Nanobody variants against Protein S100

The target is Protein S100 from Metatheria: RFVKMTDLENAMEKLINIYHQYSVRVGDFDKLSLSEFSKLVKEQFPTWVKKPTDPASMKLFLDNLDENKDKVLDFGEYMKMLVPLAVASHKHIHEGDHDH

The starting nanobody, numbered sequentially along its chain: DVQLVESGGGLVNPGGSLRLSCAASGRASLAPAMGWFRQAPGKEREFVVAIDRDGSTYDAVSLEGRFTISRDNAKNTVYLQINSLRPEDTAVYYCASFLLVFGPGLYVAETAAYWGQGTLVTVSS

Backbone model:
């Protein structure tokens, strides 16, 4: 009756847990402020994002993701950011895959 | 409306050169990286080269150094110098901007935030 989580379910849980490491400070509703978002990107994508991003660039990035314009990101907007990065990484792996 | 405007396309002979320009305005001028893609007839849009605010460049592996990007930060403009043009370089060239400075291989259409309308380069066969 008890079912082990699959690798994909575990991966999804890890994505959720990472978001919460940065979004939980105080209060009931977890969202990412600009500083929390900036910290997440810097700490969790050190090889995919080359240079420290300045506050203006990070604000532009957050504003581009922030559909409801409340100056913070919810979990859905965080996941929306991950999609193009995953697609780019997937394409990059295939570009270097000469053995297959 | 349009925040990236390309210019400089045209018809050239094989072995010739062209210089494309892309002027950024509005929010696109704030992006930390800008670059060029191209789309040949019947093909997917492919990355050519990018440059960040510091002048560091990020090239597609397959282009043999024939494409050189440069940047004038005061004018929010990037330039693409295309040398030794070949018929297979015929494509619409698009300017794009990116909201992060990415590592190798992560400059793809899906990671671009703003796009220009494109400028046609035709190399006679």
């Amino acid at each position: 009756r008890f079912v082990k989580m699959t690798d994909l379910e575990n991966a999804m849980e890890k994505l959720i847990n990472i978001y919460h490491q940065y979004s939980v400070r105080v209060g009931d509703f977890d969202k990412l402020s600009l500083s929390e978002f900036s910290k997440l990107v810097k700490e969790q994508f050190p090889t995919w994002v080359k240079k420290p991003t300045d506050p203006a660039s990070m604000k532009l990035f957050l504003d581009n993701l922030d559909e409801n314009k409340d100056k913070v990101l919810d979990f859905g907007e965080y996941m929306k950011m991950l999609v193009p990065l995953a697609v780019a990484s997937h394409k990059h792996i295939h570009e270097g895959d000469h053995d297959h | 409306d349009v925040q990236l405007v390309e210019s400089g396309g045209g018809l050239v002979n094989p072995g010739g050169s062209l210089r494309l320009s892309c002027a950024a305005s509005g929010r696109a001028s704030l992006a930390p990286a800008m670059g060029w893609f191209r789309q040949a007839p019947g093909k997917e849009r492919e990355f050519v080269v990018a440059i960040d605010r510091d002048g560091s460049t990020y090239d597609a592996v397959s282009l043999e150094g024939r494409f050189t990007i440069s940047r004038d930060n005061a004018k929010n403009t990037v330039y693409l110098q295309i040398n030794s043009l070949r018929p297979e370089d015929t494509a619409v060239y698009y300017c794009a901007s990116f909201l992060l400075v990415f590592g190798p291989g992560l400059y793809v259409a899906e990671t671009a935030a703003y796009w220009g309308q494109g400028t046609l380069v035709t190399v006679s066969s």

Every structure and outcome here is a computer prediction, with no laboratory measurement behind it.

1. Does swapping leucine 99 to phenylalanine and glycine 105 to tyrosine leave binding intact? Prediction: yes, and it improves. In the binder's CDR3 loop, Phe99 rests against the target's helical Leu60, Phe61 and Asn64, as leucine did. Tyr105 lies against target His92, which glycine only grazed. Either ring may bury more surface, but their contributions cannot be separated. This variant becomes the incumbent, the design to beat.

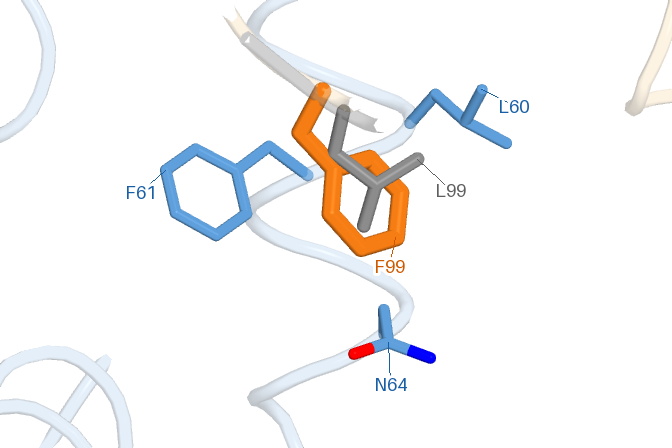
Leucine 99 to phenylalanine beside target Leu60, Phe61 and Asn64, with the old side chain gray, the new one orange and target residues blue. Here and below, any dashes link polar atoms that lie close in one sampled model; the text counts only contacts that most of the models share.

2. Is threonine 111 to arginine a good or bad idea for binding? Prediction: a bad one; binding drops sharply. Thr111 in CDR3 sits against target Pro84, and with arginine no reliable bound structure emerges. A long, charged side chain probably cannot fit against this nonpolar stretch of helix.

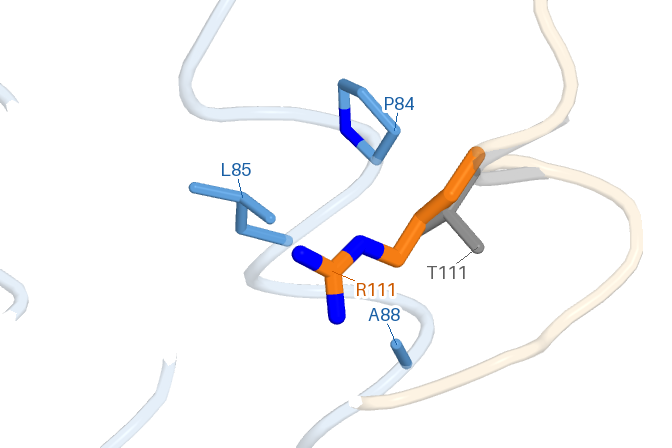
Threonine 111 to arginine, overlaid on the incumbent's pose near target Pro84, Leu85 and Ala88.

3. With proline 32 to arginine and leucine 106 to valine, is the variant stronger or weaker than the incumbent? Prediction: a weaker binder. In CDR1, Arg32 trades proline's contact with target Ser57 for a salt bridge to target Asp54. Binder Arg53 loses its own bridge to that aspartate, so the new pairing may merely replace the old. Val106 in CDR3 still touches target Trp48 and Ala88. Either swap could be responsible.

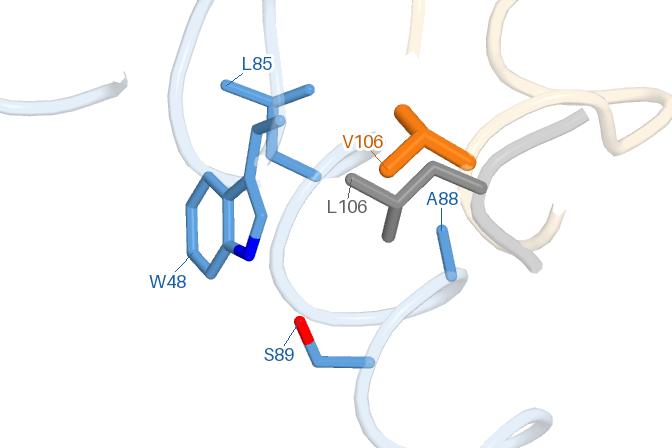
Leucine 106 to valine near target Trp48, Leu85, Ala88 and Ser89.

4. What do leucine 100 to phenylalanine and valine 108 to aspartate do to binding? Prediction: they impair it greatly. Leu100 in CDR3 nestles among target Val41, Val49, Thr53 and Phe61; phenylalanine loses Val41. Asp108 keeps valine's contacts with target Ala88 and Lys91 and forms a salt bridge to that lysine, but binder Glu110 loses its bridge there. Poor pocket fit or competing acids could explain the loss.

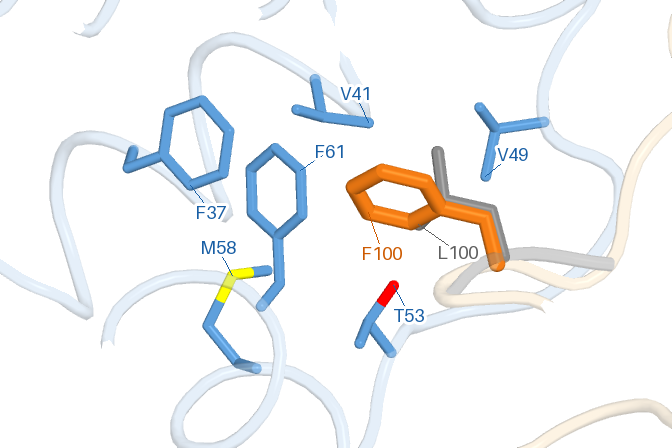
Leucine 100 to phenylalanine among target Val41, Val49, Thr53 and Phe61.

5. Does binding rise after swapping phenylalanine 99 to histidine? Prediction: yes, it rises. His99 preserves the packing against target Leu60 and Phe61 and hydrogen-bonds to Asn64, which phenylalanine only touched. Binder Tyr114 also gains a hydrogen bond to Asn64. A polar ring seems well suited to this partly greasy, partly polar patch. This variant is the new incumbent.

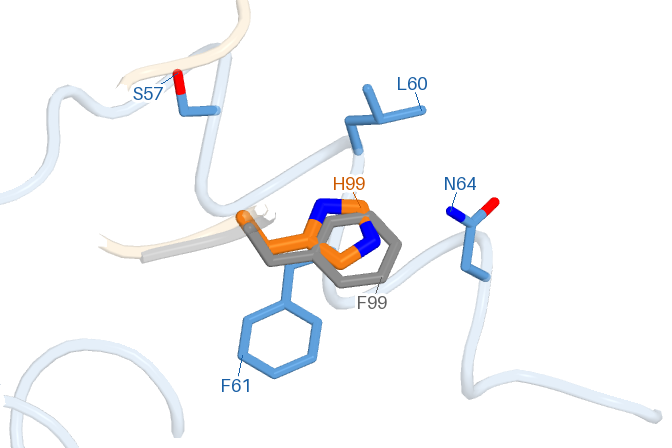
Phenylalanine 99 to histidine beside target Leu60, Phe61 and Asn64.

6. Does the histidine 99 to serine variant gain or lose affinity? Prediction: it loses a great deal. Serine keeps the same target partners, including the hydrogen bond to Asn64, so those contacts alone do not explain the drop. Elsewhere, binder Leu100 leaves target Val41, among other losses. Histidine's bulk may help seat the loop.

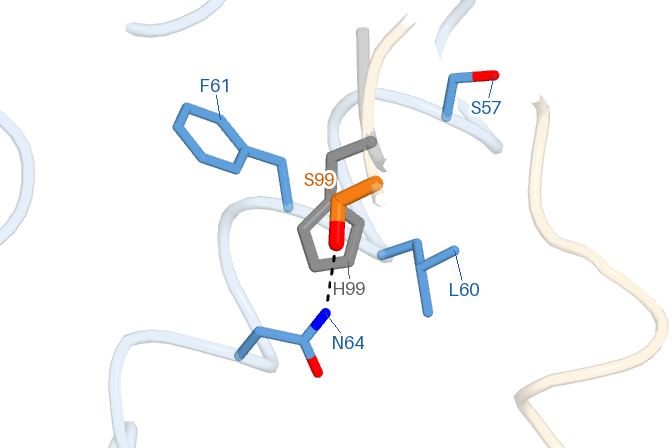
Histidine 99 to serine beside target Leu60, Phe61 and Asn64.

7. Does binding survive phenylalanine 102 to valine together with leucine 106 to valine? Prediction: no, it is severely impaired, and the complex cannot be modelled with confidence. In the incumbent's CDR3, Phe102 covers target Leu85, while Leu106 meets Trp48 and Ala88. Shrinking both probably leaves this hydrophobic surface underfilled. Val106 allowed a bound pose in variant 3, which casts suspicion on Val102 or the combination.

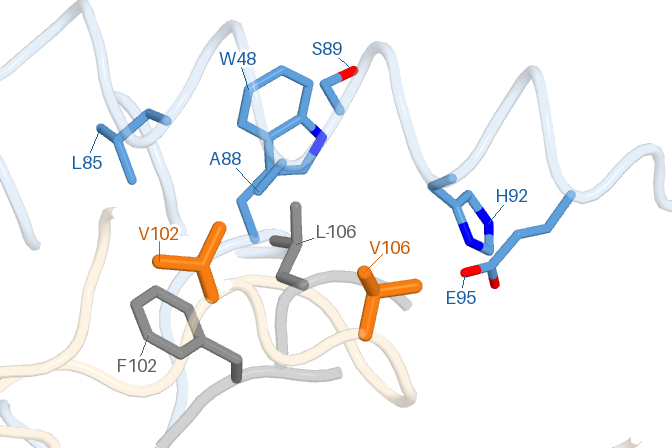
Leucine 106 to valine and phenylalanine 102 to valine near target Trp48, Leu85 and Ala88.

8. Are leucine 100 to phenylalanine and tyrosine 105 to glycine a good or bad idea? Prediction: a bad one; affinity falls steeply. Phe100 keeps target Val41 this time but exchanges Thr53 for Met58, and Gly105 gives up tyrosine's packing against target His92. Both variants carrying Phe100 fare poorly, although neither tests it alone.

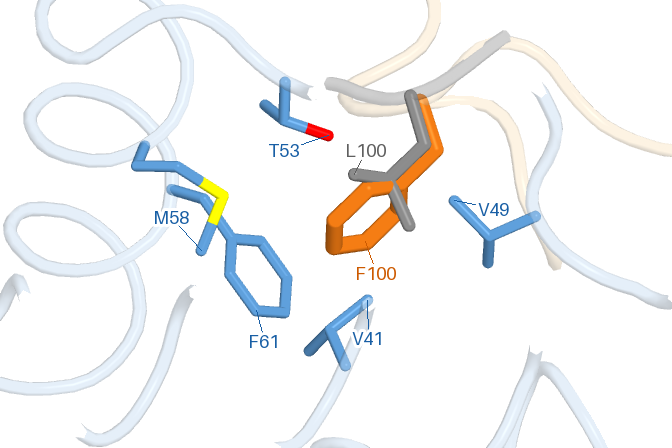
Leucine 100 to phenylalanine among target Val41, Val49, Thr53, Met58 and Phe61.

9. Is the arginine 27 to lysine variant a stronger or weaker binder than the incumbent? Prediction: neither; it binds about equally. Arg27 in CDR1 leans on target Leu60 and pairs with Asp63, but lies near positively charged Lys59. Lysine retains only the Leu60 contact, so reduced repulsion may offset the lost salt bridge. The incumbent keeps arginine.

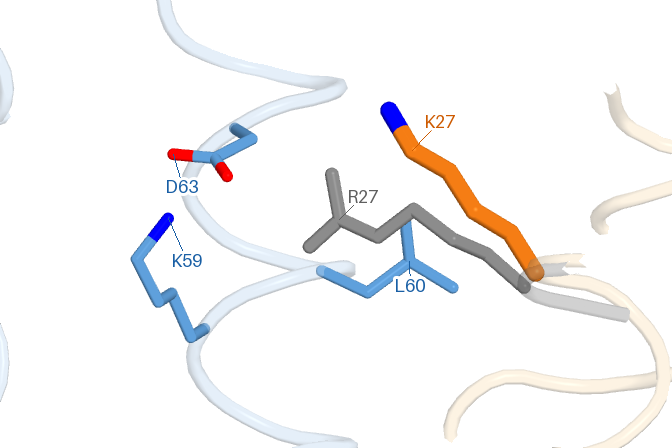
Arginine 27 to lysine near target Lys59, Leu60 and Asp63.

10. How do aspartate 52 to leucine and leucine 106 to glutamate affect binding? Prediction: they impair it badly, leaving no dependable pose. Leucine cannot reproduce the salt bridge from Asp52 in CDR2 to target Lys51. Glu106 would bring a charge against nonpolar target Trp48 and Ala88. Either mismatch could be costly.

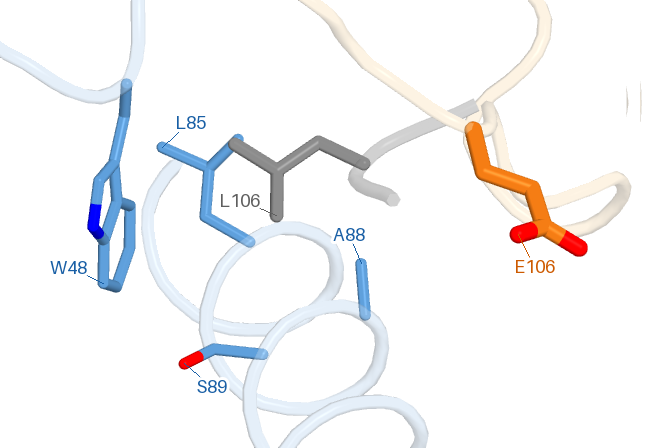
Leucine 106 to glutamate, overlaid on the incumbent's pose near target Trp48, Leu85 and Ala88.

11. Does binding rise after leucine 30 to alanine and glycine 103 to serine? Prediction: no, it stays roughly flat. Binder position 30 in CDR1 hydrogen-bonds to target Ser57, and position 103 in CDR3 to Trp48. Both use their backbones, which probably explains why the bonds survive. Ser103 also touches target Lys50 and hydrogen-bonds to the Thr47 backbone, without net benefit. Neither swap is kept.

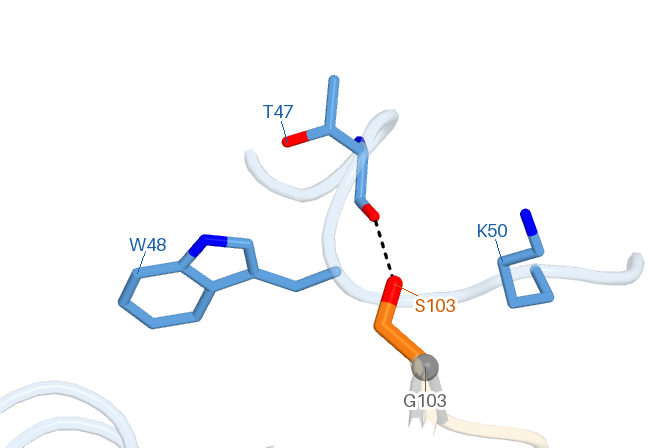
Glycine 103 to serine beside target Thr47, Trp48 and Lys50.

12. Does the arginine 27 to tyrosine variant gain or lose affinity? Prediction: it loses heavily. Tyrosine keeps target Leu60 and drops the Asp63 salt bridge, but so did lysine, at no apparent cost. Here binder Leu30 and Ser56 also lose hydrogen bonds to target Ser57 and Lys51, respectively. A rigid, neutral ring may disturb a fit that flexible, positive side chains allow.

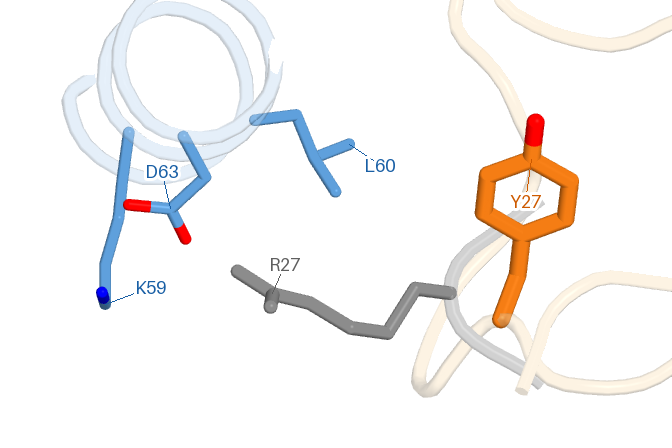
Arginine 27 to tyrosine near target Lys59, Leu60 and Asp63.

13. Do valine 101 to tryptophan and glutamate 110 to tryptophan leave binding intact? Prediction: no, it suffers greatly, and the binder's placement becomes uncertain. In the incumbent's CDR3, Val101 bonds backbone to backbone with target Lys50 and touches Lys51. Glu110 lies along target Pro84 and Val87 and pairs with Lys91. The large rings may crowd either site, and Trp110 cannot form that salt bridge.

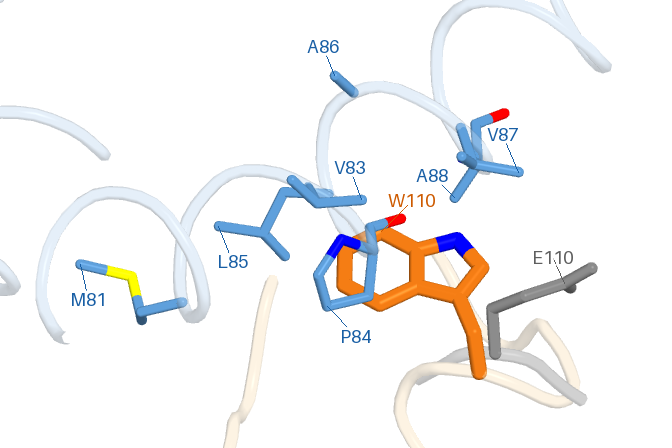
Glutamate 110 to tryptophan, overlaid on the incumbent's pose near target Pro84, Val87 and Ala88.

14. Are tyrosine 58 to tryptophan and glutamate 110 to tyrosine good or bad for binding? Prediction: very bad, again with no trustworthy pose. Tyr58 in CDR2 only brushes target Lys51, whereas replacing Glu110 removes a charged partner for target Lys91. Together with variant 13, this suggests that position 110 disfavors aromatics, though the accompanying swaps may contribute.

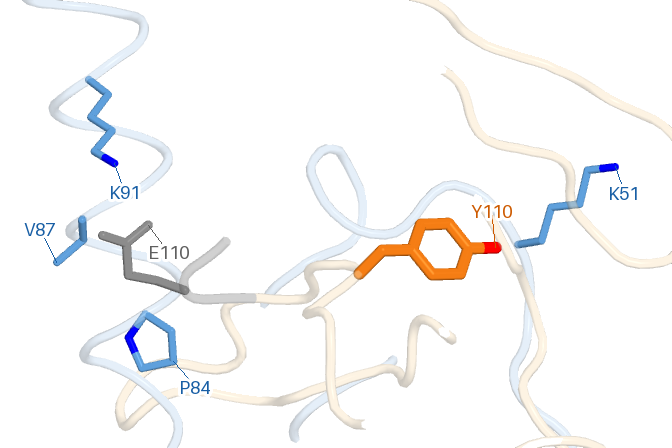
Glutamate 110 to tyrosine, overlaid on the incumbent's pose near target Pro84, Val87 and Lys91.

15. Is the threonine 111 to serine variant stronger or weaker than the incumbent? Prediction: a weaker binder. Lacking threonine's methyl group, serine scarcely reaches target Pro84, and binder Glu110 loses contact with that proline too. Given the arginine result, this spot seems to need a small side chain with some nonpolar bulk.

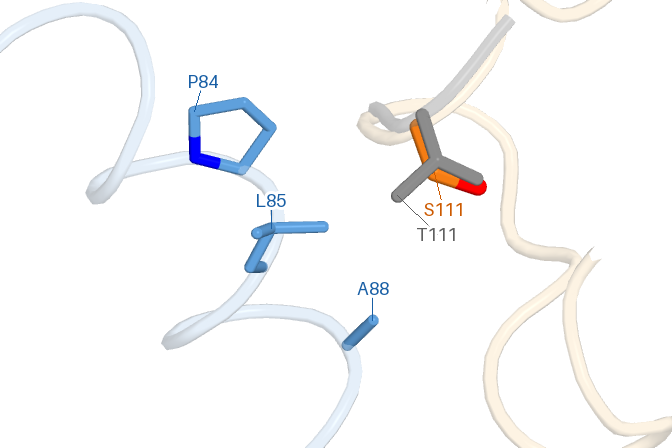
Threonine 111 to serine near target Pro84, Leu85 and Ala88.

16. What does aspartate 54 to alanine do to binding? Prediction: it impairs it. The binder's Asp54, in CDR2, forms a salt bridge with Lys51 in a target loop, which alanine hardly touches. As the only swap, it suggests that this charge matters even with binder Asp52 nearby.

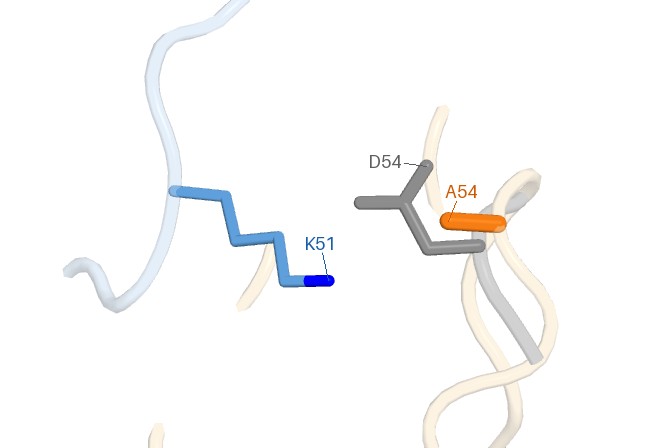
Binder aspartate 54 to alanine beside target Lys51.

17. Does binding rise after aspartate 52 to serine and valine 101 to alanine? Prediction: no, it falls. Ser52 has no stable target contact, and binder Asp54 and Ser56 also let go of target Lys51. Ala101 keeps the backbone bond to target Lys50 but packs against that residue instead of Lys51. Unravelling the network around Lys51 is a plausible cause, and either swap may play a part.

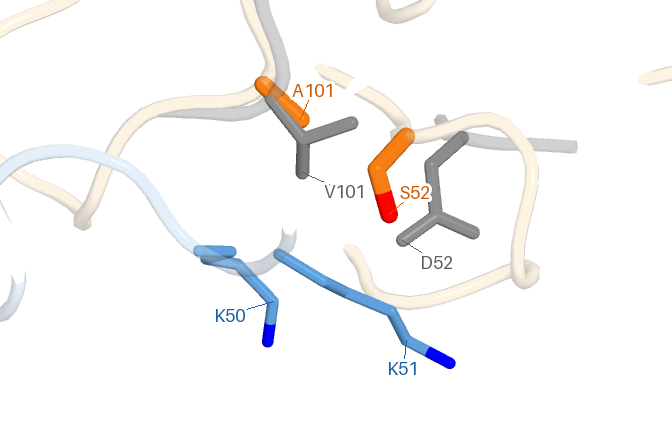
Valine 101 to alanine and aspartate 52 to serine near target Lys50 and Lys51.

The best design is variant 5, which carries His99 and Tyr105 and is predicted to bind far better than the starting nanobody: DVQLVESGGGLVNPGGSLRLSCAASGRASLAPAMGWFRQAPGKEREFVVAIDRDGSTYDAVSLEGRFTISRDNAKNTVYLQINSLRPEDTAVYYCASFHLVFGPYLYVAETAAYWGQGTLVTVSS

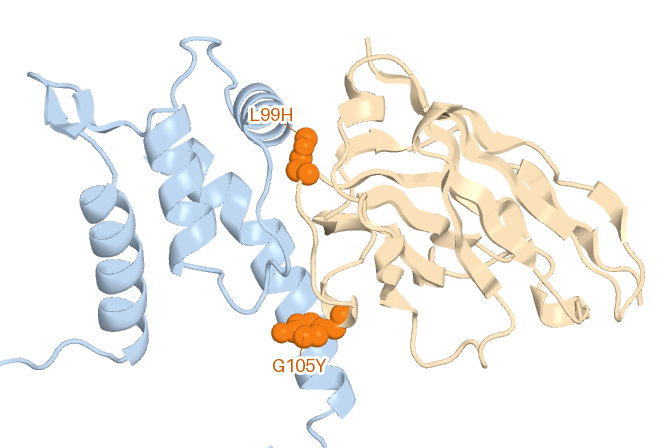
The final complex, with the target pale blue, the binder pale orange and the side chains changed from the start shown as orange spheres.

The predictions favor a binder whose CDR3 fits closely against this target's hydrophobic surfaces. Histidine at 99 does best, combining packing on target Leu60 and Phe61 with a hydrogen bond to Asn64. Thr111 supplies compact bulk against target Pro84. Variants with paired swaps suggest, less firmly, keeping Leu100 in the pocket by target Val41 and Val49, large hydrophobic Phe102 and Leu106 over target Leu85 and Trp48, and Tyr105 against target His92.

Around that core, the predictions favor acids facing the target's lysines: binder Asp54 and probably Asp52 for Lys51, and probably Glu110 for Lys91. Binder position 27 accepts arginine or lysine. They discourage serine at 99, serine or arginine at 111, tyrosine at 27 and, tentatively, aromatics at 100 or 110 and new charges that compete for an existing salt bridge.